# Mutating an antibody Fv against a Shewanella integrase domain protein

The target was the integrase domain protein SAM domain protein from Shewanella.

Target sequence: MSSLLQQFHDEISLRGYSARTRNAYLYAITQLQHYANQPFDNITDEQLTAYFRYLNLERHHSRATLKLQLNGIHFFYEHVLGRDFTVQLSLPKRGFVA

Starting Fv, numbered sequentially along each chain: VH: QVQLQQSGAELVKPGASVKLSCKASGYTFTDYYIYWVKQRPGQGLEWIGEIQPGDGYTNFNEKFKSKATLTVDKSSSTAYMQLSSLTSEDSAVYYCTREPGLEYWGQGTLVTVSA VL: DIQMTQSPASLSVSVGETVTITCRASENIRYTLAWYQQKQGKSPQLLVYAVSFLADGVPSRFSGSGSGTQYSLKINSLQSEDFGSYYCQHHKPGGLTFGGGTKLEIK

A model of the two together, with the target as the first chain:
């Protein structure tokens, strides 16, 4: 088991997030790792941006789901890895199709 | 409280079609994918496909592409699966479930295909 | 497509025993694995997510482990309410794959 995933689990719990938010955040991180197919430290901001464009344009995820996953991944990089997280994604407005 | 309430059991003849429903409540229906899962009596779970209710986008397990059609009605927060050209192989319990992490499942709908 | 091979298909065991169920993926699935319990006549229920994290309310006698292509669910000191079927599950973009299941029966 990755000790980073355990640290992430513990950090989420310490901040009083619900078990369901913790599940969603851990899910987001495992999906990112599967997509990028490399260690979390090696995933660049460009790859993170590409991942969110993929979730939006190819996976058709809702604005709510994109925000949830972005919040989870942002939390992980800033609080677990201690890395500046500069990725911003303009979320599509309701009913807007790109 | 998130709930997925499925339609009642169906008894249908071979060659017919059936349309199953999954009514969602307790959350914003368009925020999350709905997945459909098949379970034949005494057998395991098979993923059929998924639908994003917001825009109707679907993906299917290749095995079920010609068997299942997924739709939604946003006004009633209800997802539908239509199964066509029914055979005895389609006799199963069908579940709907919601992303992420599949924590919420409908109670299942039994479909029995009998001559 | 990713194949999930689960073993054993069934097990007869007594209350108090320790059980291990395994799941093999046809390729590296990078911690995208969950375990579900299904009691007779009921919907599946999430037990474990991200390989080793217990879902809310799941007793600590359940534990998950593994990496790469090989994963396990362990039940220590099995209780009468633990009998039923168990499924591993991998979630990839655009699809879910379940293992074939393990039926856990009272000896």
């Amino acid at each position: 088991m990755s000790s980073l995933l355990q640290q992430f689990h513990d950090e989420i719990s310490l901040r009083g997030y619900s078990a369901r938010t913790r599940n969603a955040y851990l899910y987001a991180i495992t999906q990112l790792q599967h997509y990028a197919n490399q260690p979390f430290d090696n995933i660049t901001d460009e790859q993170l941006t590409a991942y969110f464009r993929y979730l939006n344009l190819e996976r058709h995820h809702s604005r709510a789901t994109l925000k949830l996953q972005l919040n989870g991944i942002h939390f992980f990089y800033e609080h677990v890895l201690g890395r500046d997280f500069t990725v911003q994604l303009s979320l599509p407005k309701r009913g807007f199709v790109a | 409280q998130v709930q997925l309430q499925q339609s009642g059991a169906e008894l249908v003849k071979p060659g017919a079609s059936v349309k199953l429903s999954c009514k969602a409540s307790g959350y914003t229906f368009t925020d999350y994918y709905i997945y459909w899962v098949k379970q034949r009596p005494g057998q395991g779970l098979e993923w059929i496909g998924e639908i994003q209710p917001g825009d109707g986008y679907t993906n299917f397990n290749e095995k079920f592409k010609s068997k299942a059609t997924l739709t939604v009605d946003k006004s009633s927060s209800t997802a539908y699966m239509q199964l066509s050209s029914l055979t005895s192989e389609d006799s199963a319990v069908y579940y709907c479930t919601r992303e992420p992490g599949l924590e919420y499942w409908g109670q299942g709908t039994l479909v029995t295909v009998s001559a | 497509d990713i194949q999930m091979t689960q073993s054993p298909a069934s097990l007869s065991v007594s209350v108090g025993e320790t059980v291990t169920i395994t799941c093999r993926a046809s390729e590296n699935i990078r911690y995208t694995l969950a375990w579900y319990q299904q009691k007779q006549g009921k919907s599946p229920q999430l037990l474990v997510y991200a390989v080793s994290f217990l879902a809310d309310g799941v007793p600590s006698r359940f534990s998950g482990s593994g990496s790469g292509t090989q994963y396990s669910l362990k039940i220590n000191s099995l209780q009468s309410e633990d009998f039923g079927s168990y499924y591993c599950q991998h979630h990839k973009p655009g699809g879910l794959t379940f293992g074939g299941g393990t039926k856990l029966e009272i000896k």

All structures and binding changes described here came from computational prediction, and none was measured.

## H:Tyr33 to Phe

Phenylalanine in place of H:Tyr33 left predicted binding about the same (H: and L: mark the antibody's heavy and light chains, and target residues have no prefix). This CDR-H1 tyrosine had rested against Arg59 and His61 and hydrogen-bonded to the Arg59 backbone. Phenylalanine lost the bond but packed against His60 and His61, suggesting that the hydroxyl was dispensable. The starting Fv remained the parent sequence, which only an improved candidate could replace.

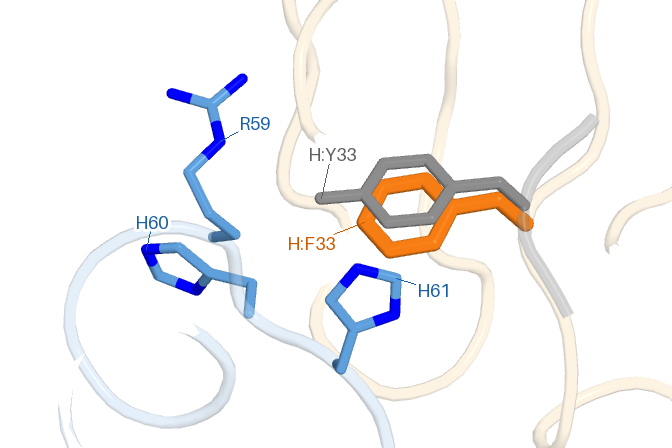
Phenylalanine in place of H:Tyr33 near Arg59, His60 and His61, with the old side chain gray, the new one orange and target residues blue. These views use one predicted model apiece and draw its polar contacts as dashes; the text follows the consensus of the predictions, so the two can differ.

## L:Phe53 to Gln

Glutamine in place of L:Phe53, in CDR-L2, was expected to reduce affinity. The ring had covered Leu5, Gln6, His9 and Leu26. Glutamine formed a hydrogen bond to Gln6 but no longer reached Leu5, and a polar amide was probably a poor partner for this partly hydrophobic patch.

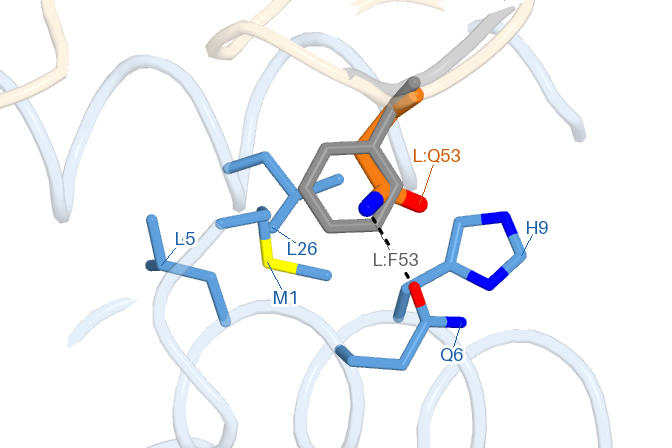
Glutamine in place of L:Phe53, beside Leu5, Gln6, His9 and Leu26.

## L:His91 to Phe

With phenylalanine in place of L:His91, in CDR-L3, predicted binding was essentially unchanged. The hydrogen bond to Tyr27 disappeared, but the new ring lay against both Tyr27 and Gln31, and its backbone still bonded to Gln31. Added packing may have offset the lost bond.

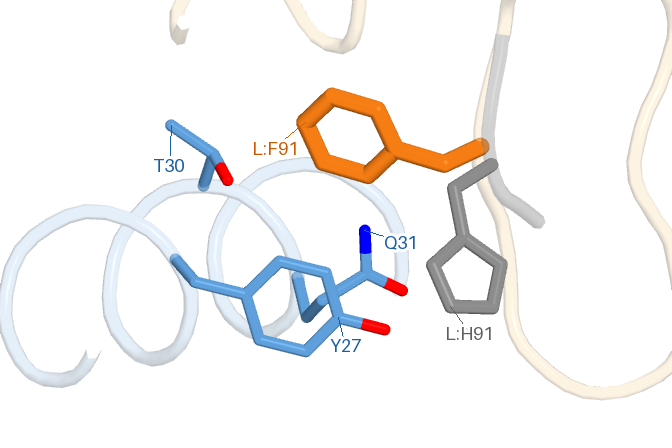
Phenylalanine in place of L:His91, with Tyr27, Thr30 and Gln31.

## H:Asp31 to Lys, H:Asp55 to Val, H:Tyr57 to Ser, L:Phe53 to His

This candidate put lysine in place of H:Asp31, valine in place of H:Asp55, serine in place of H:Tyr57 and histidine in place of L:Phe53. Predicted binding was much weaker. In the parent sequence, H:Asp31 had met Ser62, Ala64 and Thr65, both CDR-H2 residues had held His60, and L:Phe53 had covered the leucine patch. The candidate could not be placed reliably on the target, so its contacts were unknown and no single mutation could be blamed.

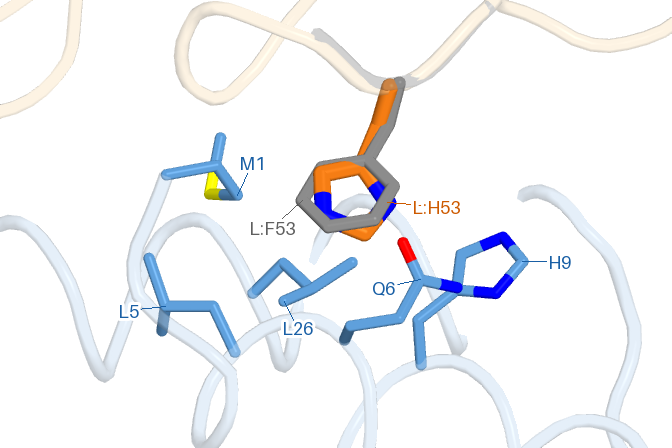
Histidine in place of L:Phe53, overlaid on the parent sequence's pose near Leu5, His9 and Leu26.

## H:Tyr57 to Phe, L:Thr32 to Glu, L:Asp56 to Glu, L:Pro93 to Lys

Phenylalanine in place of H:Tyr57, glutamate in place of both L:Thr32 and L:Asp56, and lysine in place of L:Pro93 were together expected to reduce affinity sharply. L:Glu32 gained a hydrogen bond to His34, but the bond from H:Tyr57 to the Glu58 backbone vanished. Elsewhere, L:His91 lost its backbone bond to Gln31 and L:Arg30 its packing against Asn37. These modest changes did not clearly explain so large a drop.

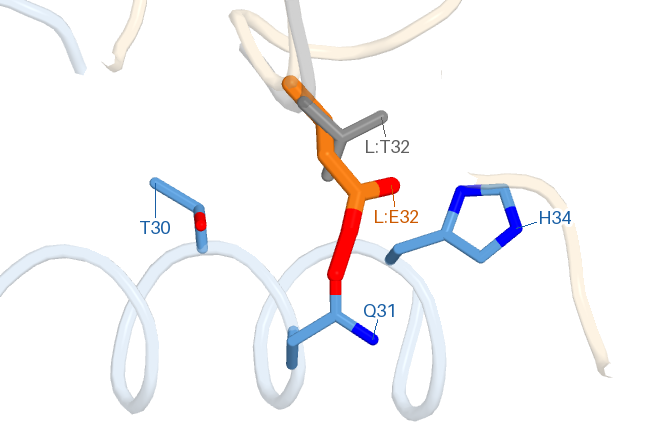
Glutamate in place of L:Thr32, with Thr30, Gln31 and His34.

## H:Tyr104 to Trp

Tryptophan in place of H:Tyr104, in CDR-H3, made little difference to predicted binding. Both rings lay against Arg20, but only tyrosine hydrogen-bonded to it, so that bond appeared to be replaceable.

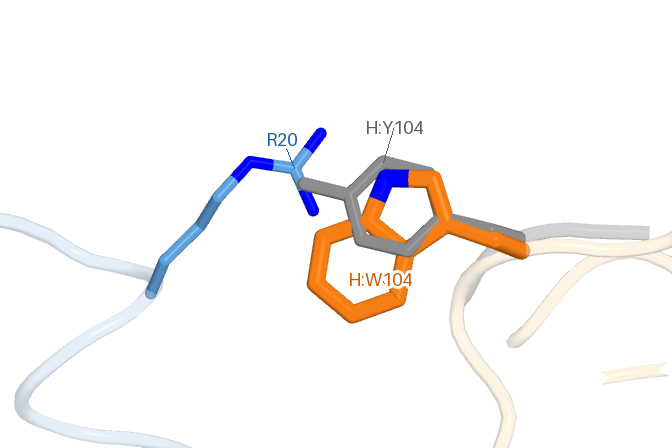
Tryptophan in place of H:Tyr104, next to Arg20.

## H:Tyr32 to Leu, H:Tyr33 to Arg, H:Tyr57 to Leu, H:Glu99 to Gln

With leucine in place of both H:Tyr32 and H:Tyr57, arginine in place of H:Tyr33 and glutamine in place of H:Glu99, predicted binding was far weaker. The original residues, spread over all three heavy-chain loops, had faced the stretch from Glu58 to Leu68. Removing three rings and adding positive charge near Arg59 may have been costly, but the modelled complex was too uncertain to show new contacts.

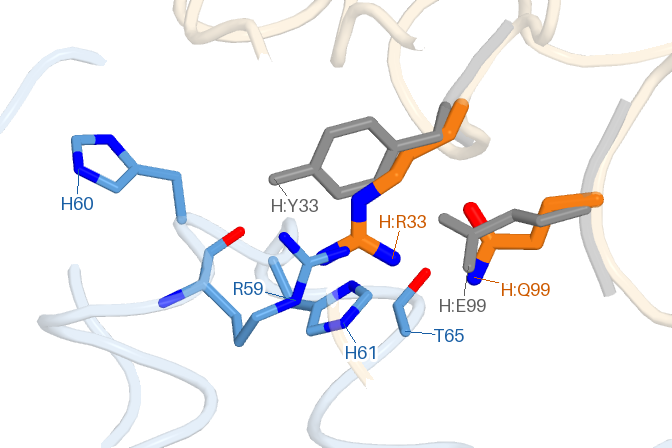
Arginine in place of H:Tyr33 and glutamine in place of H:Glu99, overlaid on the parent sequence's pose near Arg59, His60, His61 and Thr65.

## H:Glu103 to Trp, L:Tyr31 to Thr, L:Tyr49 to Ser, L:Phe53 to Tyr

The next candidate carried tryptophan in place of H:Glu103, threonine in place of L:Tyr31, serine in place of L:Tyr49 and tyrosine in place of L:Phe53. Predicted affinity held roughly level. H:Trp103 traded a salt bridge with Arg20 and a bond to Asn23 for packing against both, while framework residue L:Ser49 only grazed the target. New hydrogen bonds, from L:Thr31 to Gln33 and from L:Tyr53 to the Gln6 backbone, may have balanced the losses.

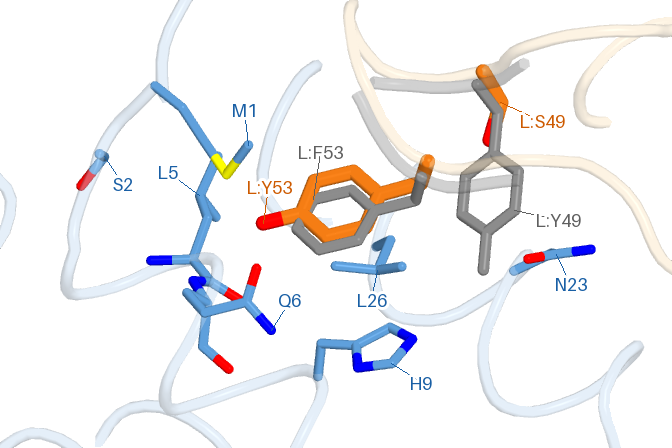
Tyrosine in place of L:Phe53 and serine in place of L:Tyr49, with Leu5, Gln6, His9, Asn23 and Leu26.

## H:Tyr33 to Leu

Leucine in place of H:Tyr33 gave weaker predicted binding. It scarcely reached Arg59 and His61, against which tyrosine had packed. Since phenylalanine had been tolerated, the position seemed to need a broad, flat ring more than hydrophobicity alone.

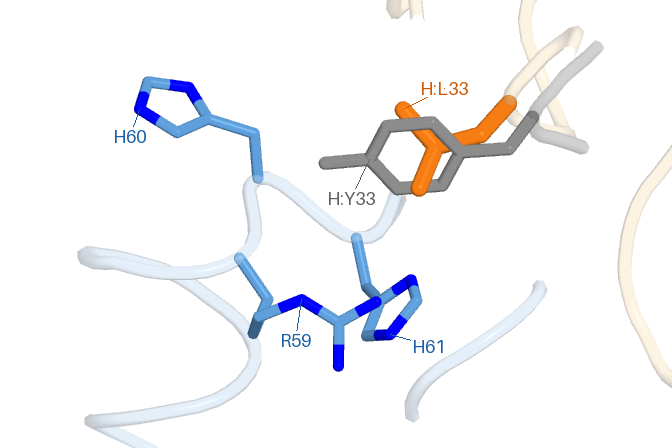
Leucine in place of H:Tyr33, with Arg59, His60 and His61.

## H:Gly101 to Leu

Leucine in place of H:Gly101, in CDR-H3, was expected to enhance affinity. Glycine, having no side chain, had only brushed Asn23. Leucine packed against Asn23 and Tyr27, and the backbone of neighbouring H:Pro100 gained a hydrogen bond to Tyr27. The mutation probably filled unused space along this target helix, and the candidate became the parent sequence.

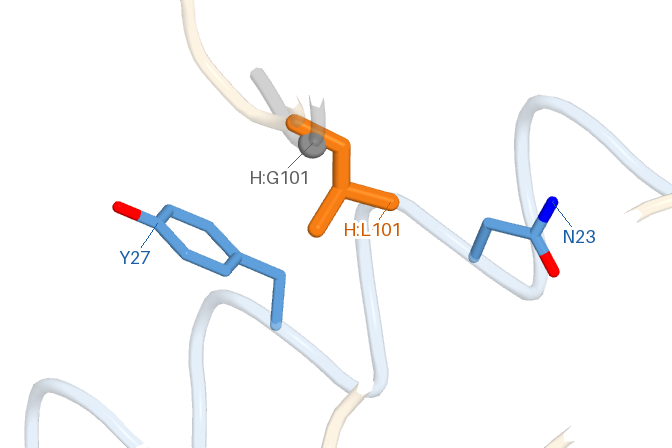
Leucine in place of H:Gly101, beside Asn23 and Tyr27.

## H:Asp31 to Ser, H:Tyr33 to Trp, L:Phe53 to Leu, L:Gly94 to Gln

Combining serine in place of H:Asp31, tryptophan in place of H:Tyr33, leucine in place of L:Phe53 and glutamine in place of L:Gly94 made predicted binding much weaker. L:Gln94 gained packing against Arg59, but H:Ser31 lost Ser62 and Ala64, H:Trp33 lost His61, and L:Leu53 lost Leu5 and Gln6. L:His90 also parted from His34. This widespread thinning of the interface probably outweighed the gains.

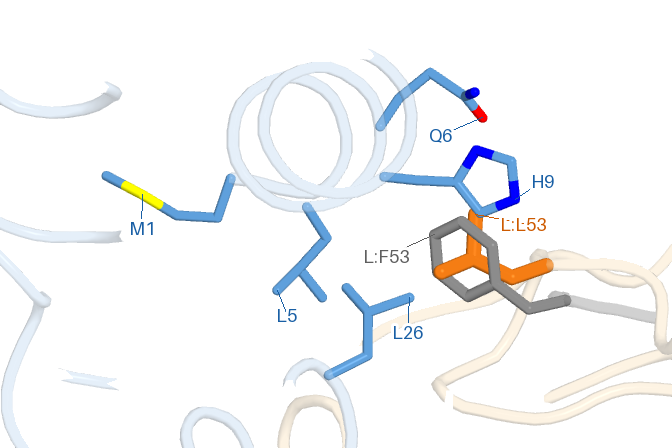
Leucine in place of L:Phe53, with Leu5, Gln6, His9 and Leu26.

## H:Glu50 to Ile, H:Tyr104 to Pro, L:Tyr49 to Arg, L:Pro93 to Ala

Isoleucine in place of H:Glu50, proline in place of H:Tyr104, arginine in place of L:Tyr49 and alanine in place of L:Pro93 were expected to reduce affinity greatly. The replaced residues had supplied a salt bridge to Arg59, hydrogen bonds to Arg20 and Asn23, and packing that included Leu26 and Tyr54. No dependable binding arrangement emerged, leaving it unclear which changes mattered.

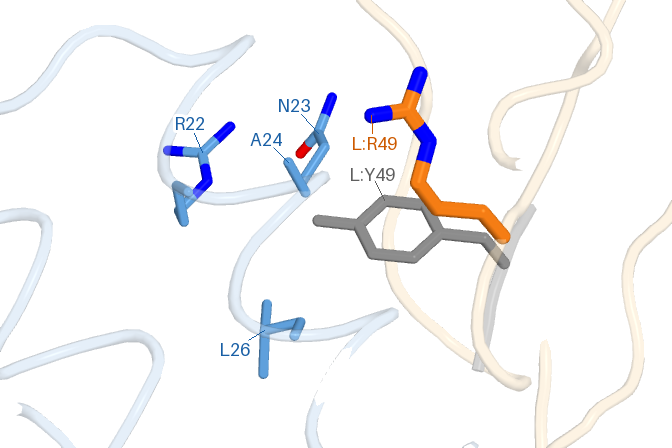
Arginine in place of L:Tyr49, overlaid on the parent sequence's pose near Arg22, Asn23 and Leu26.

## H:Leu101 to Met

Methionine in place of H:Leu101 left predicted binding much as it was. It covered Asn23 and Tyr27 just as leucine had, consistent with a site that accepts nonpolar side chains of similar size. Leucine stayed.

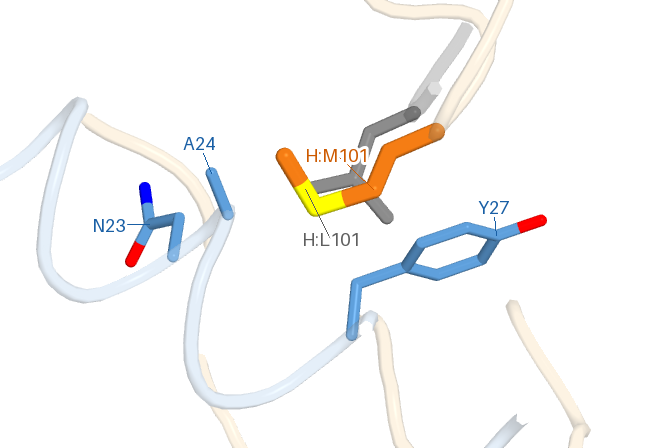
Methionine in place of H:Leu101, with Asn23, Ala24 and Tyr27.

## L:Arg30 to Gly

With glycine in place of L:Arg30, in CDR-L1, predicted binding was stronger. Arginine had packed against Asn37 and hydrogen-bonded to it, whereas glycine made no consistent contact, so the contacts did not explain the gain. Possibly the loop benefited from greater backbone freedom or from shedding a long, charged side chain. The mutation joined H:Leu101 in the parent sequence.

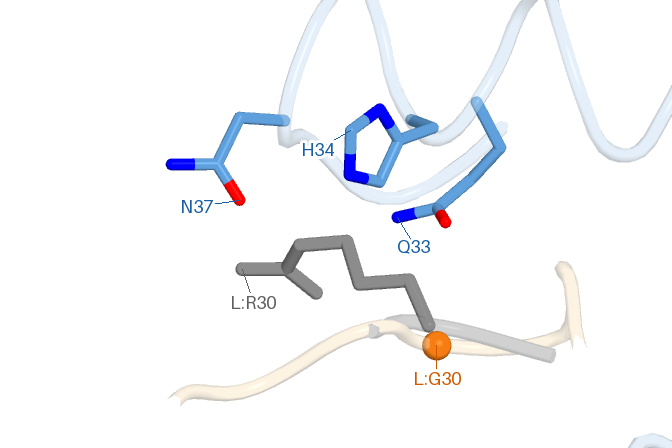
Glycine in place of L:Arg30, near Gln33, His34 and Asn37.

## L:Pro93 to Leu

Leucine in place of L:Pro93, in CDR-L3, had no clear effect on predicted affinity. Proline had touched Tyr54 and Arg59, while leucine reached Gln31, Tyr51, Tyr54 and Leu55 and bonded to Gln31 through its backbone. Nearby, L:His91 exchanged a hydrogen bond to Tyr27 for one to Gln31. Broader contact brought no evident benefit, and the candidate was not kept.

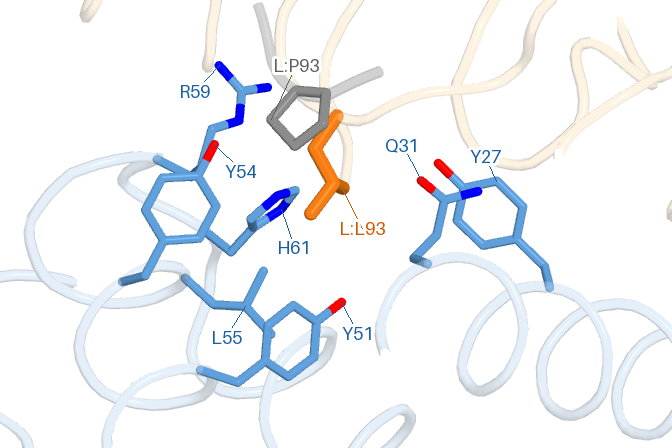
Leucine in place of L:Pro93, among Gln31, Tyr51, Tyr54, Leu55 and Arg59.

## H:Pro100 to Glu, L:Phe53 to Ile, L:Pro93 to Leu, L:Gly94 to Trp

Glutamate in place of H:Pro100, isoleucine in place of L:Phe53, leucine in place of L:Pro93 and tryptophan in place of L:Gly94 were together expected to enhance affinity. All four entered the parent sequence.

H:Glu100 kept Tyr27 and added Ala24, and L:Ile53 still covered the leucine patch, though not Met1. L:Leu93 now packed against His34 and Tyr35, with its backbone bonded to Tyr54 and Arg59. L:Trp94 lay against Arg59, which glycine had hardly reached. Elsewhere, Arg20 lost its bond to H:Tyr104 and gained one to the H:Gly26 backbone. A better-fitting CDR-L3 may have helped, but the gain belonged to the combination, as L:Leu93 alone had been neutral.

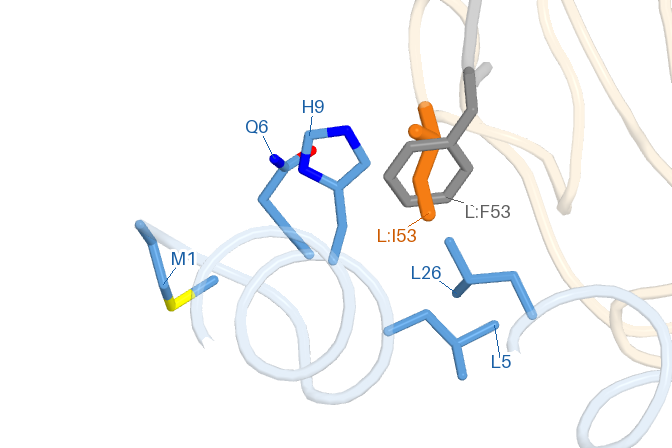
Isoleucine in place of L:Phe53, with Met1, Leu5, Gln6, His9 and Leu26.

## H:Leu101 to Ile

Isoleucine in place of H:Leu101 produced similar predicted binding, so leucine was retained. Packing against Asn23 and Tyr27 persisted, while L:Tyr49 gained a bond to Asn23 and L:Ile53 lost Leu26. Nonpolar bulk again seemed to matter more than exact shape.

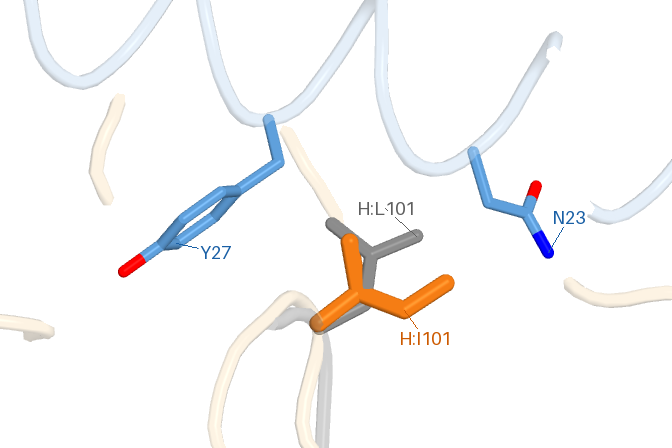
Isoleucine in place of H:Leu101, beside Asn23 and Tyr27.

## L:Trp94 to Asp

With aspartate in place of L:Trp94, predicted affinity hardly moved, and the parent sequence stood. Aspartate also packed against Arg59, and L:Tyr49 gained a bond to Asn23. An arginine can pair with either a ring or an acid, which might explain the tolerance, although no salt bridge appeared here.

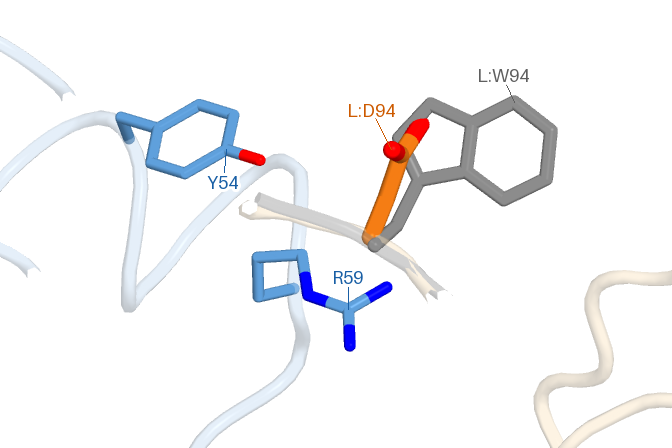
Aspartate in place of L:Trp94, with Tyr54 and Arg59.

## The final sequence and what the predictions favored

The best candidate carried H:Glu100, H:Leu101, L:Gly30, L:Ile53, L:Leu93 and L:Trp94. Its interface was confidently modelled, and its predicted binding was far stronger than that of the starting Fv.

Final sequence: VH: QVQLQQSGAELVKPGASVKLSCKASGYTFTDYYIYWVKQRPGQGLEWIGEIQPGDGYTNFNEKFKSKATLTVDKSSSTAYMQLSSLTSEDSAVYYCTREELLEYWGQGTLVTVSA VL: DIQMTQSPASLSVSVGETVTITCRASENIGYTLAWYQQKQGKSPQLLVYAVSILADGVPSRFSGSGSGTQYSLKINSLQSEDFGSYYCQHHKLWGLTFGGGTKLEIK

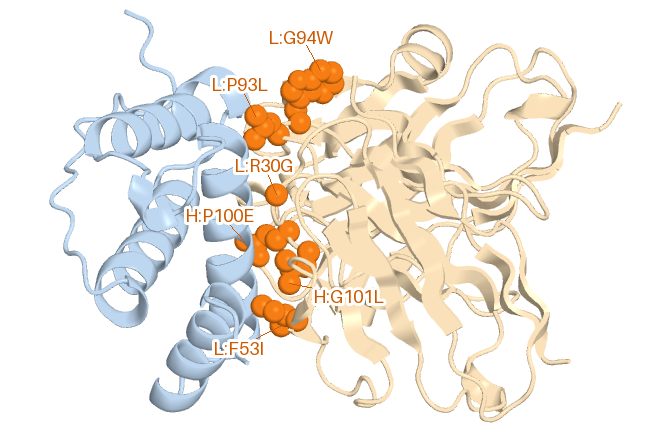
The final complex, with the target pale blue, the antibody pale orange and side chains that differ from the start as orange spheres.

The predictions favored a binder that held both the Arg59 to His61 segment and the helical face from Asn23 to Tyr35. At the first, H:Glu50 formed a salt bridge with Arg59, while H:Gln52, H:Asp55 and H:Tyr57 surrounded His60, although none was mutated alone. H:33 did best with tyrosine or phenylalanine, and L:94 accepted tryptophan or aspartate.

Along the helix, the clearest preference was for leucine, methionine or isoleucine at H:101, against Asn23 and Tyr27. Histidine or phenylalanine suited L:91, and glycine was favored over arginine at L:30. Over Leu5 and Leu26, L:53 appeared to need a largely hydrophobic side chain that reached both.

The predictions argued against leucine at H:33, glutamine at L:53 and a return to glycine at H:101. They also disfavored combinations that removed several established contacts around Arg59 and His60. Losing a single hydrogen bond was often tolerated, provided a ring remained packed against the target.